# Mutating an antibody Fv against a Methylophilus BLUF domain protein

The target was a BLUF domain-containing protein from an unclassified Methylophilus. All structures and changes in binding described here were computed, not measured.

Target sequence: MKFVLYTSALDQSKYDPSIVSDIIRHARKQNVKHSITGVLLFDGSTFTQYIEGQADGVDRLMEKILLDERHNRVFIITVGATQTRLYDKWELGYIDLTSQASDPKNIISKKDLNVKAFHKLIDRFVVG

Starting Fv, numbered sequentially along each chain: VH: EVQLVESGGGLVKPGGSLKLSCAASGFTFRIYGMSWVRQTPEKRLELVAHIERDGDETYYPDTVKGRFTISRDNAKNTLYLQMSSLKSEDTAMYYCTRGYFQLYTLEYWGQGTTLTVSS VL: DIVMTQSHKFMSTSVGDRVSITCKASQDINQWLAWYQQRPGQSPKLLIYSADVRQTGVPDRFTGSGSGTDFTFTISSVQAEDLAVYYCQQGYSAPPTFGGGTKLEIK

Folding the sequences together gives this model.
Amino acid sequence: MKFVLYTSALDQSKYDPSIVSDIIRHARKQNVKHSITGVLLFDGSTFTQYIEGQADGVDRLMEKILLDERHNRVFIITVGATQTRLYDKWELGYIDLTSQASDPKNIISKKDLNVKAFHKLIDRFVVG
Amino acid sequence: EVQLVESGGGLVKPGGSLKLSCAASGFTFRIYGMSWVRQTPEKRLELVAHIERDGDETYYPDTVKGRFTISRDNAKNTLYLQMSSLKSEDTAMYYCTRGYFQLYTLEYWGQGTTLTVSS
Amino acid sequence: DIVMTQSHKFMSTSVGDRVSITCKASQDINQWLAWYQQRPGQSPKLLIYSADVRQTGVPDRFTGSGSGTDFTFTISSVQAEDLAVYYCQQGYSAPPTFGGGTKLEIK
Repeated sequence: MKFVLYTSALDQSKYDPSIVSDIIRHARKQNVKHSITGVLLFDGSTFTQYIEGQADGVDRLMEKILLDERHNRVFIITVGATQTRLYDKWELGYIDLTSQASDPKNIISKKDLNVKAFHKLIDRFVVG
Repeated sequence: EVQLVESGGGLVKPGGSLKLSCAASGFTFRIYGMSWVRQTPEKRLELVAHIERDGDETYYPDTVKGRFTISRDNAKNTLYLQMSSLKSEDTAMYYCTRGYFQLYTLEYWGQGTTLTVSS
Repeated sequence: DIVMTQSHKFMSTSVGDRVSITCKASQDINQWLAWYQQRPGQSPKLLIYSADVRQTGVPDRFTGSGSGTDFTFTISSVQAEDLAVYYCQQGYSAPPTFGGGTKLEIK
């Protein structure tokens, strides 16, 4: 199976509290359609997502993400292989760092982030 | 099916100019970074130009900077390479390549078009 | 620029053999390493990316390993169609750069 770890930004110019929930709802539907599982972190302005599944399903989903106007400044951190699904319980697990951490934007460093560090980070928080 | 078809290669004298084209099909062109990669007669591979999906950012190695210009027309699904002040060392097969989205992982390569720079 | 070095320009092997091709980066490139195959008269084809991930449709006999500066590409049981030049390429920083290539010849 293939995985992609990427970031994107929430468009702050038209912020609406329901936008994040709408993004998550839509992503969960798309994940079911493409047999994708994963987890999303939100730090108040930036989404960090790990998605996993069959290679062509992951690639089709990434194409849709890059075409979606609600996803700004998509940046792929890393792409790789996984032998098993790490988040097989979730169409998309959600972690709101703004409610679970005192300094949410300091938790993820692009310089130091790799897939192993990301999974260790996820274990620290409650997934909804 | 992803297809990349280069055209515009030929024989040019030193100091001359030439423009290469690459027709892309089978994918959503505007979301991918695109590159030109050349293969010298010695079989060395060199990326000579890169352009981001929106066309706003480009990259050139020092060997061609100022002489080569990459551009794209997302409405026509076409990539271009304008080459000027050509030198004999620019003689190569030129490939149009598509990255994995914005990455330098070159998933697809065209068949190539040959540039020969000779007196 | 990051220099990619493939120490062997030529390697000779027989069908059924295991062969390994090495690539060394002049600085730490983490896992941002790809391997390409170029058969005679053809364009390069991506086989391996992210050091150890096979591209879709690439046979299981092709594997990659390594991280940092030292990388290895292995064919577990060479077949006649594997006659090609193999290139490594870093995608860690601009400009992405290629190794000089290793030509695999079949006896």

The starting design lay across a target helix and a neighbouring strand. In CDR-H3, heavy-chain F101 packed against target M62, E63, L66 and I76, while heavy-chain Y100 reached target K2, D59 and V79. CDR-H1 and CDR-H2 met the helix at E63, L66 and L67, and the light chain followed the strand from I77 to A81.

## Design 1

Heavy-chain Y32->R with F101->L was predicted to be strongly deleterious relative to the start. Y32 had hydrogen-bonded to target E63, and F101 had bridged helix and strand. Leucine may have filled that largely hydrophobic site less well, but no reliable pose emerged to show this.

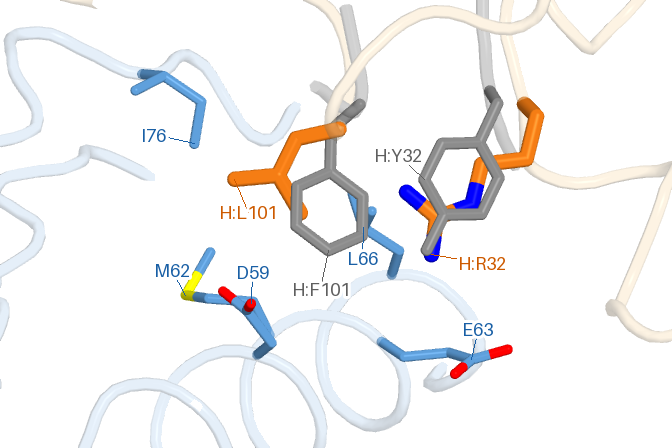
Heavy-chain F101->L and Y32->R, with old side chains gray, new ones orange, and target D59, M62, E63, L66 and I76 blue. Each close-up shows one of several predicted models, with close polar atoms joined by dashes; the discussion ignores those that don't recur across predictions.

## Design 2

Pairing heavy-chain T28->L with R53->W gave a strongly deleterious prediction. T28 had rested against target L67, and R53 had hydrogen-bonded to the backbone of target L66. Tryptophan lacks arginine's flexible reach, a possible cause, although the new contacts could not be modelled with confidence.

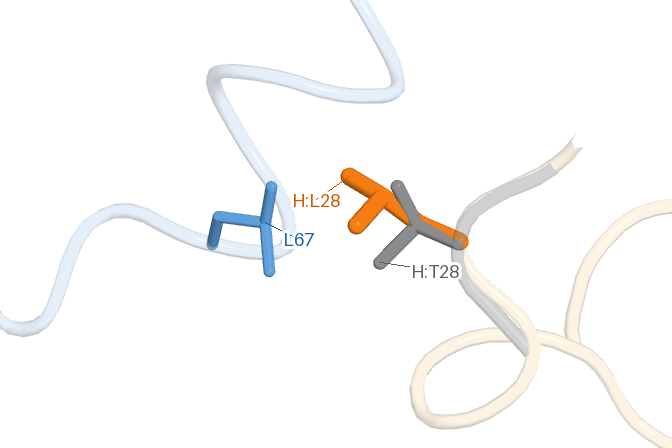
Heavy-chain T28->L beside target L67, overlaid on the earlier pose.

## Design 3

Heavy-chain Y32->L and F101->A were together predicted to be severely deleterious, and the Fv's placement became uncertain. Leucine cannot reproduce tyrosine's hydrogen bond to target E63, and alanine would probably leave a gap between target M62, L66 and I76.

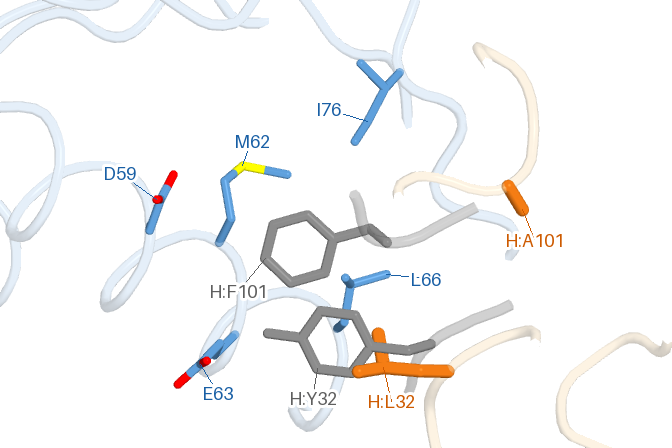
Heavy-chain F101->A and Y32->L on the earlier pose, near target M62, E63, L66 and I76.

## Design 4

In CDR-H2, heavy-chain D54->N and E57->K were predicted to be beneficial, and both were carried forward in the new running best. Neither position touched the target consistently before or after, so contacts did not explain the gain. Removing two negative charges and adding a positive one may have suited a target helix bearing D59 and E63.

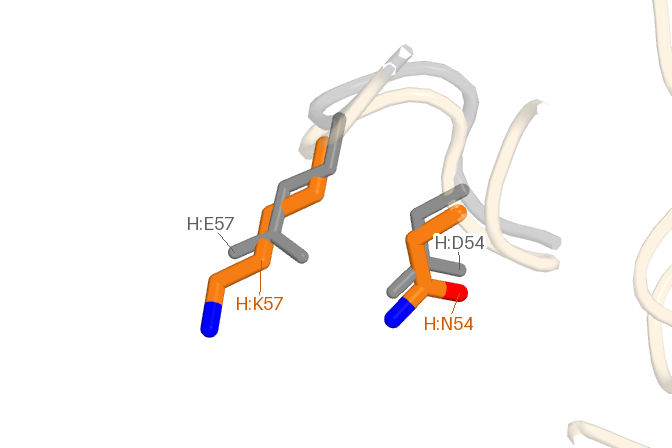
Heavy-chain D54->N and E57->K, with no target residue near enough to draw.

## Design 5

Against that running best, heavy-chain Y100->D with L103->V was predicted to be strongly deleterious. Y100 had hydrogen-bonded to target K2 and D59 and packed against D59 and V79, while L103 had covered target I76. No dependable pose was found. Aspartate might have been repelled by D59, and both replacements had less reach.

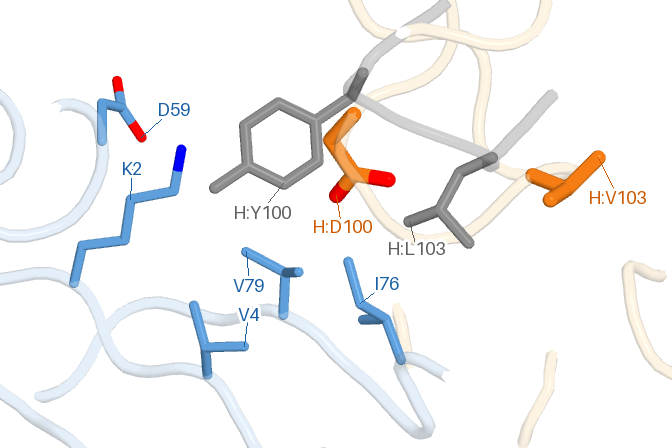
Heavy-chain Y100->D and L103->V with target K2, V4, D59, I76 and V79.

## Design 6

For heavy-chain Y32->A plus R53->N, the predicted effect was strongly deleterious. The hydrogen bonds to target E63 and the L66 backbone disappeared, presumably because the shorter side chains could not reach. Heavy-chain Q102 also stopped packing against target I76. A new hydrogen bond from heavy-chain T28 to E63 evidently did not compensate.

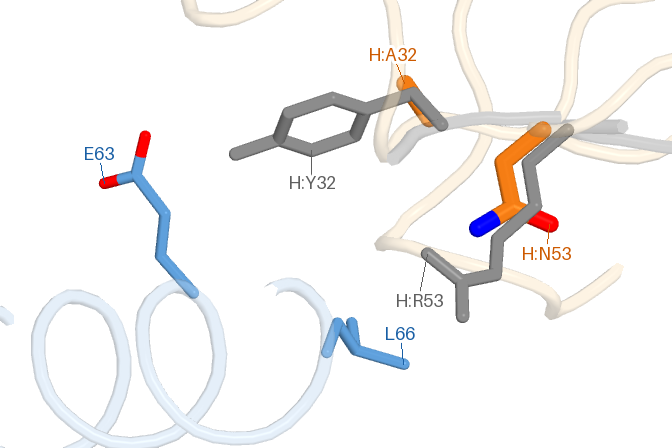
Heavy-chain R53->N and Y32->A with target E63 and L66.

## Design 7

Heavy-chain F101->Y and light-chain V53->I made a pair predicted to be highly deleterious. I53 kept valine's contacts with target G80 and A81. Y101 still met target M62, L66 and I76, but no longer E63. Nearby, heavy-chain Y100 lost its packing against target D59, and heavy-chain Q102 lost a hydrogen bond to the target V74 backbone. The added hydroxyl may have fitted poorly among nonpolar side chains and disturbed the loop.

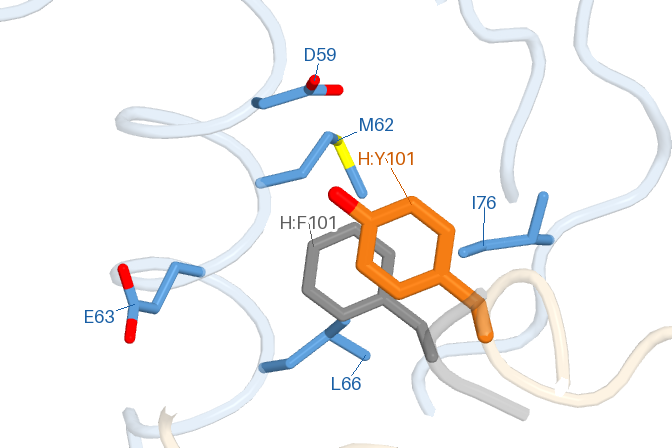
Heavy-chain F101->Y among target D59, M62, E63, L66 and I76.

## Design 8

Combining heavy-chain Y100->M with light-chain Y49->F was predicted to be strongly deleterious. Both tyrosines had hydrogen-bonded to target K2, and Y100 also to D59. M100 only grazed target V79, while F49 lay against V79 and G80.

The Fv shifted, gaining contacts with target T78, V79 and N114 as heavy-chain Y32 and F101 lost theirs with E63. This suggested that extra contact elsewhere could not replace the hold on the helix.

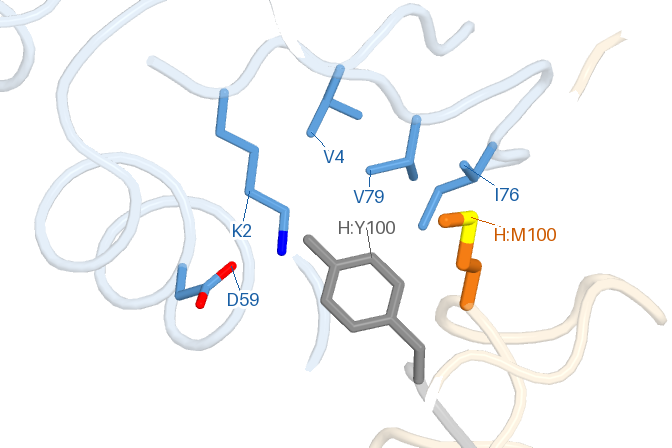
Heavy-chain Y100->M with target K2, V4, D59, I76 and V79.

## Design 9

With heavy-chain R53->F and F101->L, the prediction was severely deleterious, and no trustworthy pose resulted. A phenylalanine side chain cannot donate arginine's hydrogen bond to the target L66 backbone, and leucine lacks the flat ring that had lain against target M62 and I76. Either loss could have been responsible.

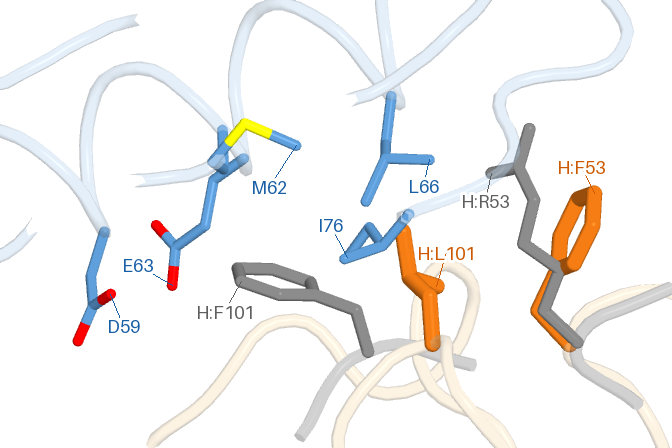
Heavy-chain F101->L and R53->F on the earlier pose, near target M62, E63, L66 and I76.

## Design 10

Heavy-chain R30->M with R53->Q was predicted to be strongly deleterious. R30 had only brushed target L67, whereas R53 had bonded to the L66 backbone. The new pose was too uncertain to interpret. Glutamine can donate hydrogen bonds but may have been too short, and losing two positive charges near an acidic helix may also have mattered.

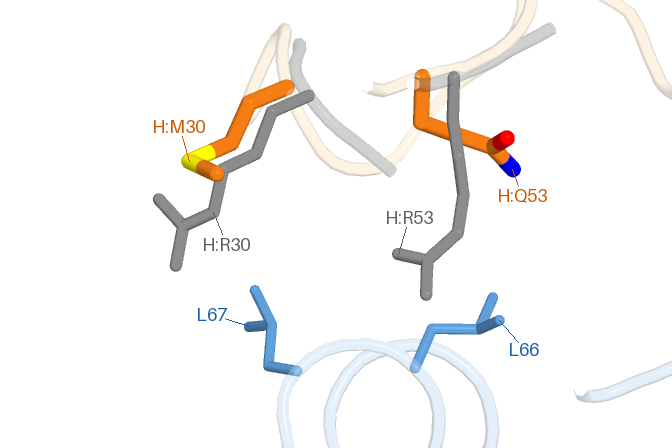
Heavy-chain R53->Q and R30->M on the earlier pose, beside target L66 and L67.

## Design 11

The mutations heavy-chain Y100->M and light-chain S50->N were predicted to be deleterious. N50 preserved serine's hydrogen bond to the target V79 backbone, but M100 kept none of tyrosine's contacts with K2, D59 and V79. Heavy-chain F101 also lost its packing against target E63, and Q102 its bond to target V74. The missing tyrosine seemed the likelier cause, though it was not tested alone.

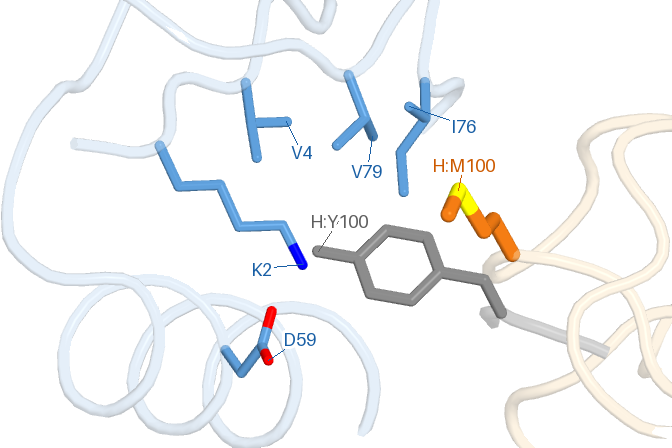
Heavy-chain Y100->M shown with target K2, D59 and V79.

## Design 12

Heavy-chain Y100->D alongside light-chain S50->Y was computed to be strongly deleterious, and the Fv could not be placed reliably. Aspartate would have brought a like charge toward target D59, where tyrosine had offered a hydrogen bond. Y50 may have been too bulky for the spot where serine had bonded to the target V79 backbone.

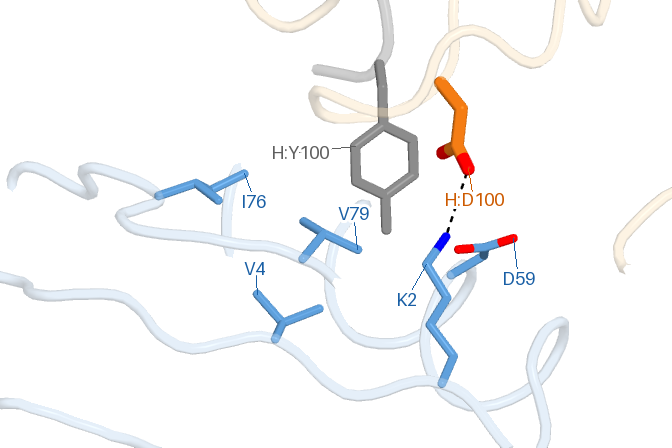
Heavy-chain Y100->D with target K2, D59 and V79.

## Design 13

Heavy-chain I31->Y and light-chain W32->M had a deleterious predicted effect. Y31 kept isoleucine's contacts with target E63 and L67 but not L66, and heavy-chain R53 lost its bond to the L66 backbone. M32 gave up tryptophan's packing against target I77 and T78. One reading was that the large ring at position 31 disturbed the fit around L66.

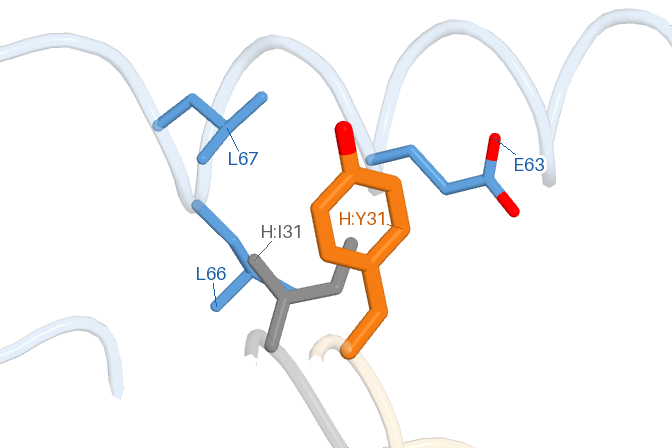
Heavy-chain I31->Y beside target E63, L66 and L67.

## Design 14

Heavy-chain I31->V with light-chain N30->D was predicted to be beneficial, and both joined the running best. V31 stayed against target L66 and L67 but left E63, which gained a hydrogen bond from heavy-chain T28 and packing from heavy-chain Y32. Heavy-chain R30 settled against L67. The smaller valine may have let CDR-H1 sit closer to the helix. Light-chain position 30 made no persistent contact in either form, so its share was unclear.

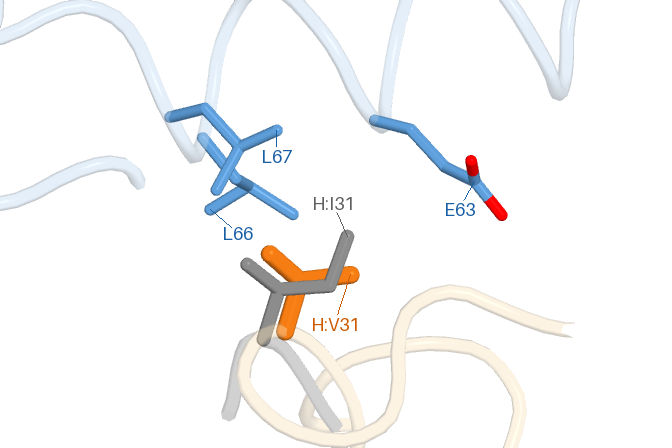
Heavy-chain I31->V beside target E63, L66 and L67.

## Design 15

For heavy-chain T105->I with light-chain W32->G, the prediction was beneficial, and both were kept. I105 lightly touched target V79, where threonine had made no lasting contact, and G32 gave up the packing against target I77 and T78.

Elsewhere, heavy-chain Q102 gained a hydrogen bond to the target I76 backbone, and heavy-chain L103 and T28 gained packing against target V79 and E63, respectively. Heavy-chain Y32 let go of E63, and heavy-chain Y100 lost its bond to target K2. Removing the bulky tryptophan may have let CDR-H3 settle along the strand, though the two mutations were not separated.

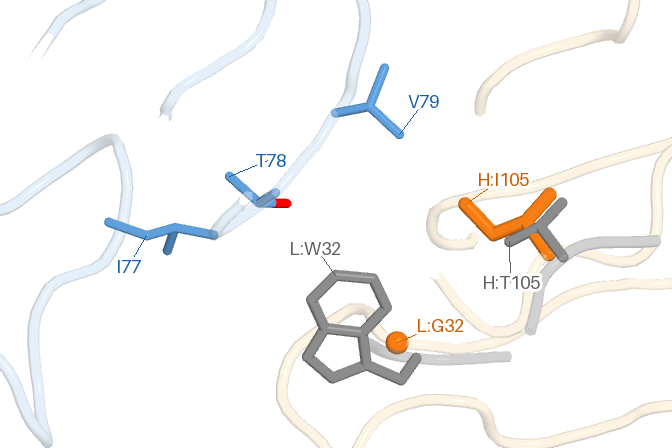
Light-chain W32->G and heavy-chain T105->I with target I77, T78 and V79.

## What the predictions favored

Design 15 was the best overall, with a confidently modelled interface and far better predicted binding than the start. It carried heavy-chain I31->V, D54->N, E57->K and T105->I, plus light-chain N30->D and W32->G.

Final sequence: VH: EVQLVESGGGLVKPGGSLKLSCAASGFTFRVYGMSWVRQTPEKRLELVAHIERNGDKTYYPDTVKGRFTISRDNAKNTLYLQMSSLKSEDTAMYYCTRGYFQLYILEYWGQGTTLTVSS VL: DIVMTQSHKFMSTSVGDRVSITCKASQDIDQGLAWYQQRPGQSPKLLIYSADVRQTGVPDRFTGSGSGTDFTFTISSVQAEDLAVYYCQQGYSAPPTFGGGTKLEIK

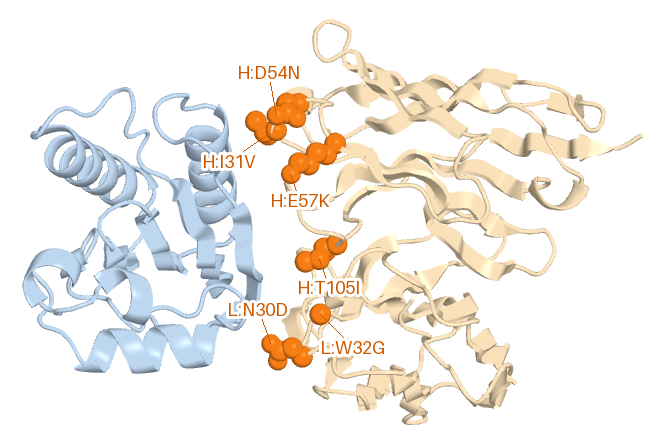
The final complex, with the target pale blue, the binder pale orange, and side chains that differ from the start as orange spheres.

The predictions favored three heavy-chain anchors: a nonpolar ring at F101 between target M62, L66 and I76, a hydroxyl-bearing ring at Y100 for target D59 and V79, and a long hydrogen-bond donor at R53 for the L66 backbone. Every design that altered one was predicted to be deleterious, although mutations always came in pairs.

Along the target helix, the favored design offered a small polar heavy-chain T28 to E63 and a compact hydrophobic heavy-chain V31 to L66 and L67, with a less acidic CDR-H2. Along the strand, heavy-chain Q102 and light-chain S50 bonded to the target backbone, while heavy-chain L103 and light-chain Y49 and V53 supplied packing. Tryptophan at light-chain position 32 was dispensable. On the heavy chain, the predictions argued against a bulky ring at 31, replacing the arginine at 53, aspartate or methionine at 100, and a smaller or more polar side chain at 101.